The surface this binder covers is a set of beta strands and neighboring loops, with hydrophobic and charged side chains intermixed. It belongs to a bacterial DUF3301 domain-containing protein, and the binder is a nanobody. All structures and outcomes here are computed, not measured.

Target: MSFSFLLGFFALSGIGLWFWRDSLGAREHACAASARACQQSQVQLLDDTVALERLWWRRDRDGRLKLERLYLFEFSDTGQHRRIGSVLLVGWRVEVLHMEGGDLLVP

Starting nanobody: QVQLVESGGGLVQAGGSLRLSCAASGSISNAIATGWYRQAPGKQRELVAAIIGGSYTEYADSVKGRFTLSRDNAKNTVYLQMNSLKPEDTAVYYCNVKDDGEYWGQGTQVTVSS

A model of the two together, with the target as the first chain:
């Protein structure tokens, strides 16, 4: 009983640590991409508004299973209106970024 | 390599509705982005609507509330339901799929008369 329970505990803990580390990396890349896009467009990224909206999985072209994360962020282009942007990541790679009023950006 | 064929365009009176279809020759369920662009004569091509990733949908401000984008993965088809059409919606509508590359259809004409 205790040995099998201990093995299960460490296995789940390992999966949890991997997911936590992967999620921290993804958020760092999403925040960096959002900030760069806002800087390049000469708009202001609002109040650290980068937030995970969707979490899913997908298989990349190599057949590897990767987590797909969609982040939303808010920005202001005139100081009068808040607009919403989105960043899609697969793993830690930014695949698509969109800022309201513009086209889809692909790296 | 994915081939895209649009259909459903035509002439309609203002306030009418049209449903555009885009049939893909391969699976689009794993596409990074799938959607529609339009280009009116003398104007730049603009994004109309796109599904980003699995199910997140973006719309241009000018069409929010009037157009609905959907995807049928079993049929590899993307639909754009256009309601409450206005003359300014007159344009050539292009289907677009982004995955490991970017693919475009040939376009379908939509004309809205007053």
């Amino acid at each position: 009983m205790s040995f099998s329970f201990l093995l299960g505990f460490f296995a789940l803990s390992g999966i949890g640590l991997w997911f936590w580390r992967d999620s921290l990396g993804a958020r760092e890349h999403a925040c960096a991409a959002s900030a760069r896009a806002c800087q390049q467009s000469q708009v202001q990224l609002l109040d650290d508004t980068v937030a995970l909206e969707r979490l899913w999985w997908r298989r990349d072209r190599d057949g590897r299973l990767k987590l797909e994360r969609l982040y939303l962020f808010e920005f202001s282009d005139t100081g009068q209106h808040r607009r919403i942007g989105s960043v899609l990541l697969v793993g830690w790679r930014v695949e698509v970024l969109h800022m309201e009023g513009g086209d889809l950006l692909v790296p | 390599q994915v081939q895209l064929v649009e259909s459903g365009g035509g002439l309609v009176q203002a306030g009418g509705s049209l449903r555009l279809s885009c049939a893909a020759s391969g699976s689009i369920s794993n596409a990074i982005a799938t959607g529609w662009y339009r280009q009116a004569p003398g104007k730049q091509r603009e994004l109309v609507a796109a599904i980003i990733g699995g199910s997140y949908t973006e719309y241009a401000d000018s069409v929010k509330g009037r157009f609905t984008l959907s995807r049928d993965n079993a049929k590899n088809t993307v639909y754009l339901q256009m309601n409450s059409l206005k003359p300014e919606d007159t344009a050539v509508y292009y289907c677009n799929v982004k995955d490991d590359g970017e693919y475009w259809g040939q376009g379908t004409q939509v004309t809205v008369s007053s």

Numbering is sequential along each chain, not by antibody convention. Each variant makes its swaps in the template, the best design so far, and is compared with it.

How would you describe the impact on binding of changing glutamate 58 to glutamine in the binder's CDR2?

Prediction: Negligible, most likely. The side chain still rests on target His98 and trades a hydrogen bond with target Ser86 for one with that histidine, apparently an even exchange. The template stands.

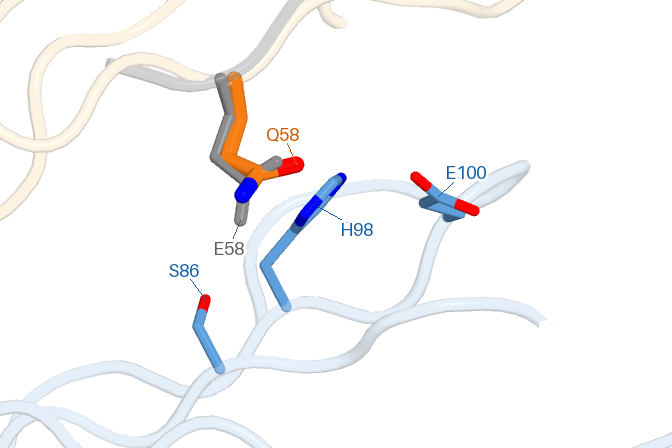
Glutamate 58 to glutamine near target Ser86, His98 and Glu100, with the old side chain gray, the new one orange and target residues blue. The close-ups each come from a single predicted structure, whose polar contacts are dashed; the description keeps to bonds found in a majority of the models.

How does swapping CDR3 aspartate 100 to glutamate change binding?

Prediction: It leaves binding about as is, and the swap is dropped. The aspartate only grazes target Arg61, and the longer glutamate finds no steady partner.

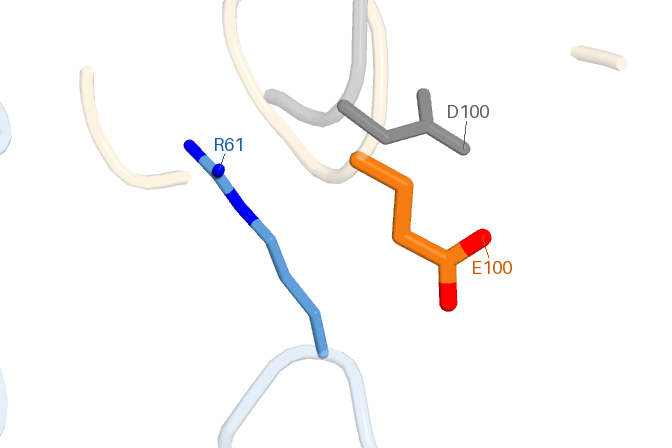
Aspartate 100 to glutamate near target Arg61.

How would changing CDR2 isoleucine 52 to threonine alter engagement with the target?

Prediction: It weakens engagement greatly, leaving no reliable binding pose. Isoleucine lies against target Leu88 and Leu104, and the smaller, more polar threonine probably covers this greasy patch poorly. Isoleucine stays.

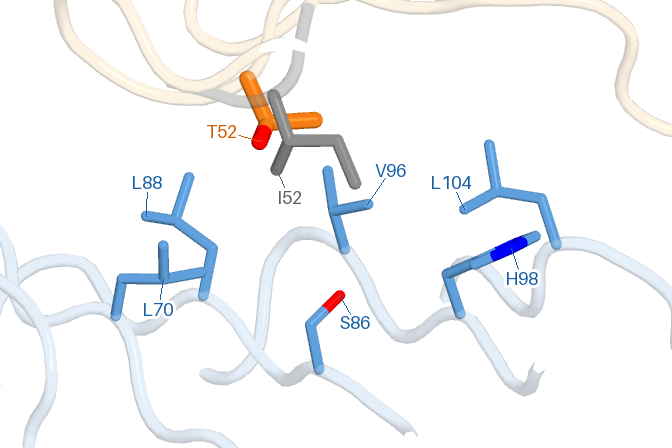
Isoleucine 52 to threonine near target Leu88, Val96 and Leu104.

Is changing CDR1 isoleucine 32 to glutamine likely to make the binder stickier?

Prediction: No, likely less sticky, so it is set aside. Isoleucine touches target Glu95 and Val96, whereas glutamine hydrogen-bonds to Glu95 but leaves Val96. Binder Asn30 also loses a hydrogen bond to target Arg58. The new bond seems not to repay these losses.

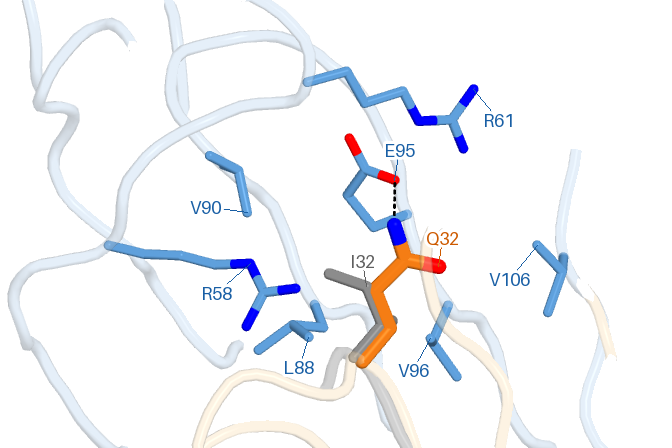
Isoleucine 32 to glutamine near target Arg58, Glu95 and Val96.

Does a variant with isoleucine 32 to serine and CDR3 lysine 98 to tyrosine bind less or more avidly?

Prediction: More avidly, and it becomes the template. Serine gives up hydrophobic packing but hydrogen-bonds to target Arg58 and Glu95. Where lysine lay on target Val106 alone, the broad tyrosine ring also reaches Glu95 and Pro107. Binder Ala33, Tyr37 and Leu47 gain contacts, while Asn30, Ala31 and Glu58 lose hydrogen bonds. This comparison cannot divide the credit between the swaps.

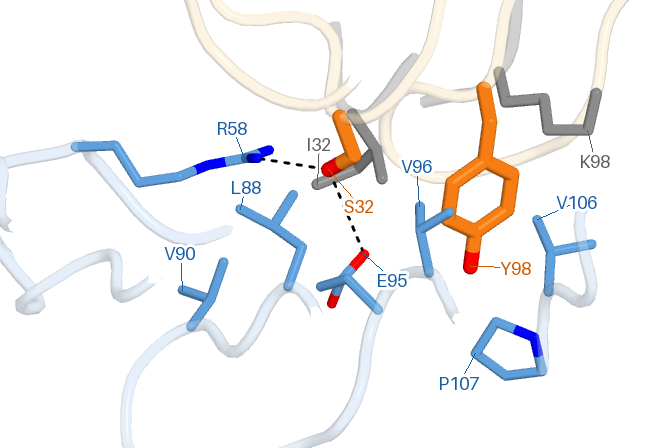
Isoleucine 32 to serine and lysine 98 to tyrosine near target Arg58, Glu95, Val106 and Pro107.

How would binding shift if the binder took on glutamate 58 to methionine and tyrosine 98 to aspartate?

Prediction: It would likely weaken sharply, and both swaps are discarded. The old residues rest on target His98 and on Glu95, Val106 and Pro107, respectively, while the variant cannot be placed with confidence. Aspartate may be repelled by Glu95, but methionine could also be responsible.

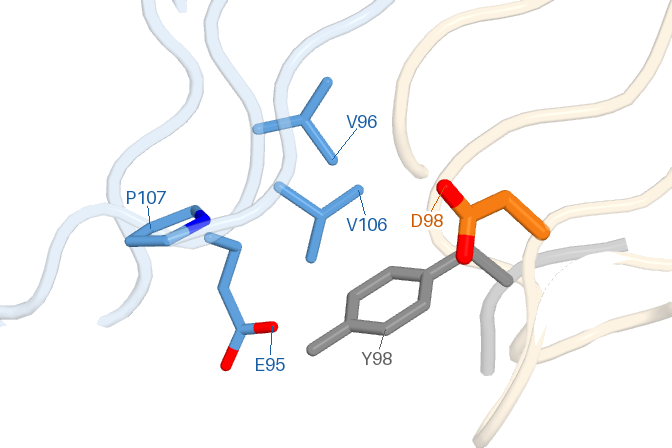
Tyrosine 98 to aspartate near target Glu95, Val106 and Pro107.

What is the impact of changing CDR2 serine 55 to aspartate together with tyrosine 98 to lysine?

Prediction: Negligible, most likely, so the template holds. A hydrogen bond to target Arg54 becomes a salt bridge. Lysine leaves target Glu95 and Pro107 but lies along Leu104 and Val106, where its hydrocarbon stem may partly replace the ring.

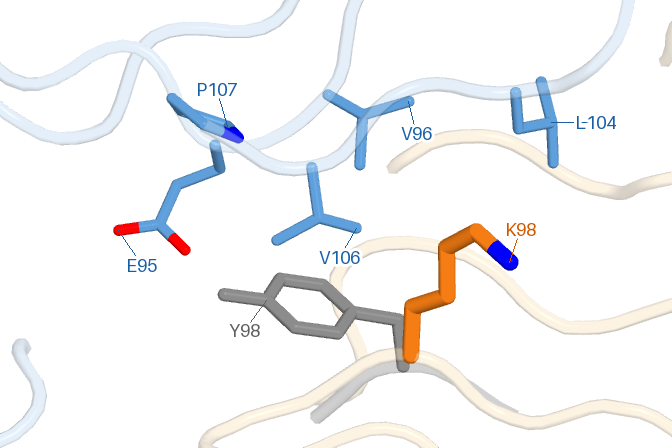
Tyrosine 98 to lysine near target Glu95, Leu104, Val106 and Pro107.

How does serine 55 to aspartate alone change binding?

Prediction: It leaves binding about as is, and serine stays. The salt bridge with target Arg54 again replaces the hydrogen bond, perhaps earning little more than it costs to strip water from the charges. This suggests that lysine 98 was roughly neutral too.

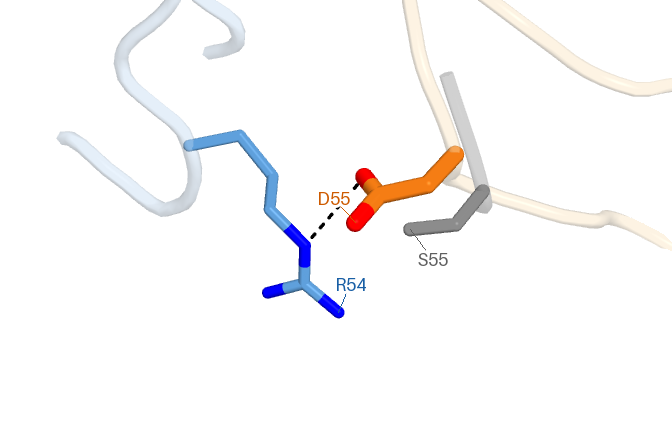
Serine 55 to aspartate near target Arg54.

How would serine 32 to lysine, with CDR2 alanine 50 to tryptophan, change engagement?

Prediction: It weakens engagement severely, with no dependable pose, and neither swap is kept. Serine bonds to target Arg58 and Glu95, and alanine sits against target Leu104. Lysine may be repelled by nearby arginines, or tryptophan may not fit; the two effects cannot be separated.

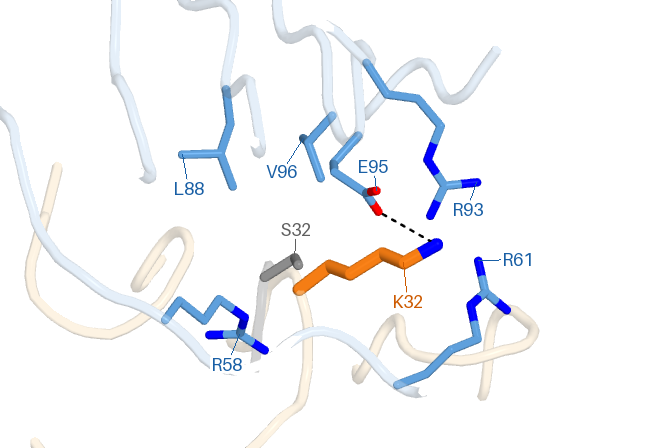
Serine 32 to lysine near target Arg58, Arg61 and Glu95.

Is changing CDR3 glutamate 102 to proline likely to make the binder stickier?

Prediction: No, likely less sticky, so glutamate remains. It only brushes target Val106, and proline makes no lasting contact. However, binder Tyr98 loses target Pro107 and binder Asp99 loses its salt bridge to target Arg58, suggesting that the rigid proline reshapes the loop.

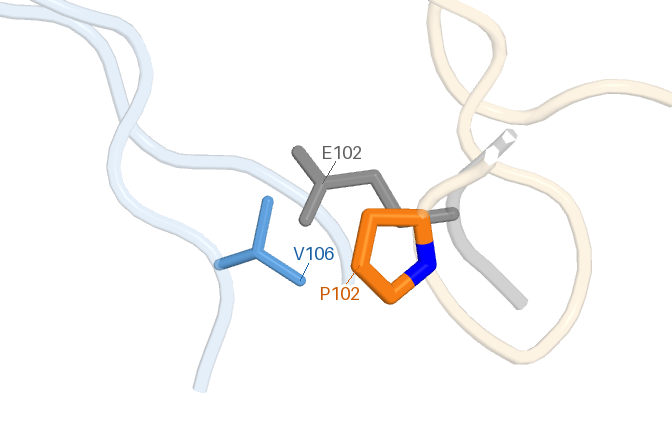
Glutamate 102 to proline near target Val106.

Does the tyrosine 98 to tryptophan variant bind less or more avidly than the template?

Prediction: Less avidly, and it is dropped. Tryptophan keeps target Val106 but loses Glu95 and Pro107 with nothing in return, and the salt bridge from binder Asp99 disappears. The larger ring probably fits this spot awkwardly.

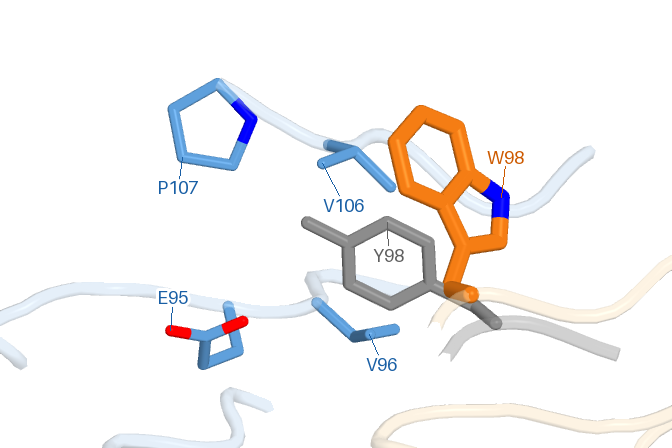
Tyrosine 98 to tryptophan near target Glu95, Val106 and Pro107.

How would binding shift if the binder took on glycine 53 to leucine in CDR2?

Prediction: It would likely weaken drastically, so glycine stays. Glycine just skims target Glu68 and Leu88, and with leucine no convincing pose emerges. There may be no room for a large side chain, or the loop may need glycine's flexibility.

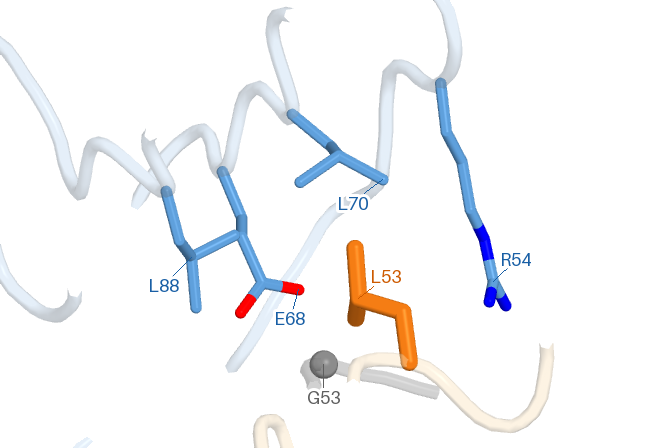
Glycine 53 to leucine near target Glu68 and Leu88.

How would you describe the impact of tyrosine 98 to methionine?

Prediction: Negligible, most likely, and tyrosine is retained. Like lysine, methionine exchanges target Glu95 and Pro107 for Leu104 while keeping Val106. A flexible chain seems able to find compensating contact that tryptophan misses.

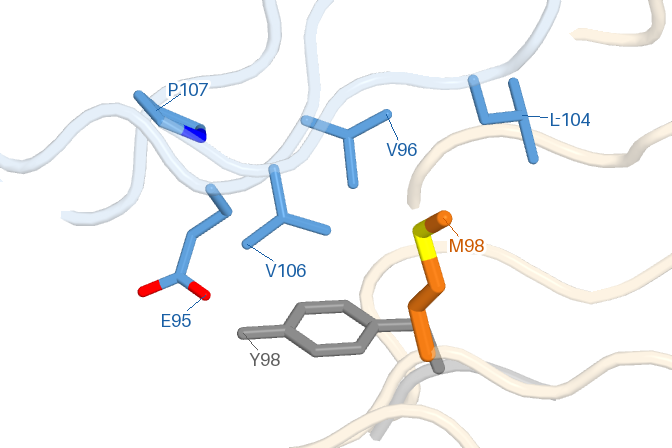
Tyrosine 98 to methionine near target Glu95, Leu104, Val106 and Pro107.

How does swapping CDR2 glycine 54 to arginine change binding?

Prediction: It boosts binding, and this variant becomes the template. Glycine hardly reaches target Glu68. Arginine lies against target Trp56 and hydrogen-bonds to the backbone of Trp57, while its own backbone bonds to Glu68. Arginine's flat, charged tip pairs well with aromatic rings, which may explain the gain.

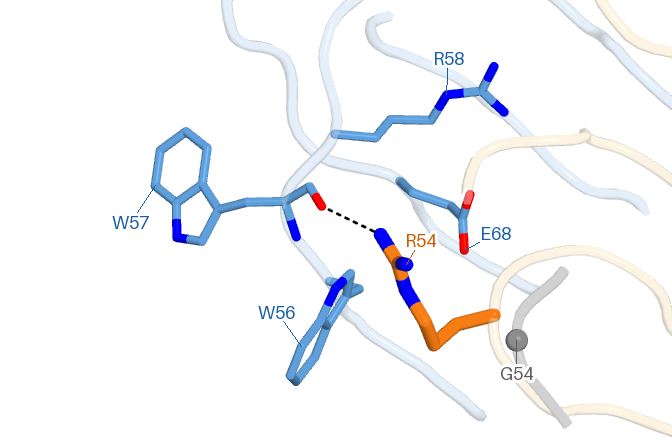
Glycine 54 to arginine near target Trp56, Trp57 and Glu68.

How would glycine 53 to arginine change engagement?

Prediction: It weakens engagement greatly and is not adopted. Where glycine made only glancing contact, arginine forms a salt bridge with target Glu68 but presses against the like-charged target Arg58. Binder Ile52 also slips off target Leu88 and Val96. Since leucine fared badly here too, crowding or backbone strain is a likelier common cause than charge.

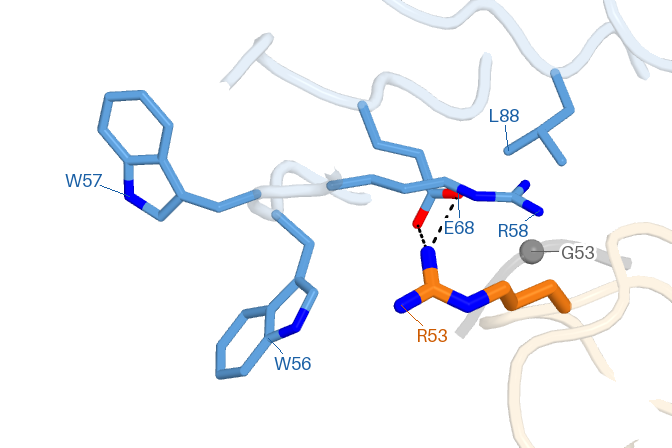
Glycine 53 to arginine near target Arg58, Glu68 and Leu88.

Is serine 32 to tyrosine likely to make the binder stickier?

Prediction: Yes, likely stickier, and it becomes the template. Serine's hydrogen bonds give way to a ring nestled among target Arg58, Arg61, Leu88, Val90 and Glu95. Binder Tyr98 gains a hydrogen bond to Glu95 and contact with Val96. Filling this hollow apparently outweighs the salt bridges lost by binder Asp99 and Asp100.

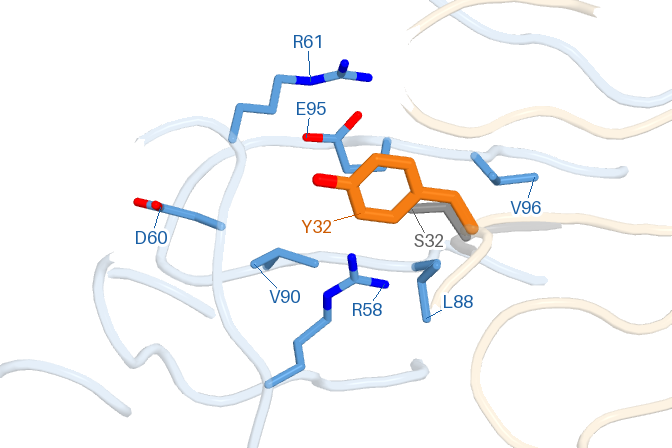
Serine 32 to tyrosine near target Arg58, Arg61, Leu88, Val90 and Glu95.

The best design overall carries isoleucine 32 to tyrosine, glycine 54 to arginine and lysine 98 to tyrosine. It has a confidently modelled interface and is predicted to bind far better than the starting nanobody.

Final sequence: QVQLVESGGGLVQAGGSLRLSCAASGSISNAYATGWYRQAPGKQRELVAAIIGRSYTEYADSVKGRFTLSRDNAKNTVYLQMNSLKPEDTAVYYCNVYDDGEYWGQGTQVTVSS

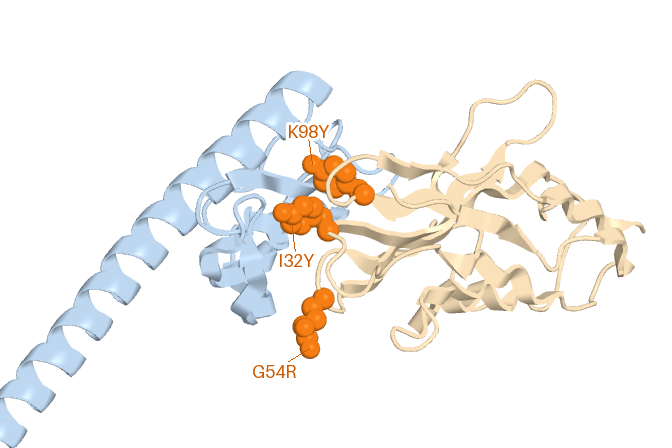
The final complex, with the target pale blue, the binder pale orange and side chains that differ from the start as orange spheres.

The predictions favor a binder that covers the target's hydrophobic side chains closely. Binder Ile52 supplies a nonpolar branch for target Leu88, Val96 and Leu104, with binder Leu47 and Ala50 also on Leu104 and Tyr56 on Leu70 and Leu72. Position 32 does best with tyrosine, between the target's arginines and Leu88 and Val90, and position 54 with arginine against target Trp56. Position 98 suits tyrosine over target Val106 and Pro107, though methionine and lysine do about as well beside serine 32.

Conservative swaps at binder positions 55, 58 and 100 offer little, and a new salt bridge is no guarantee of a predicted gain. The predictions argue against threonine at 52, glutamine at 32, tryptophan at 98, proline at 102 and bulky replacements for Gly53.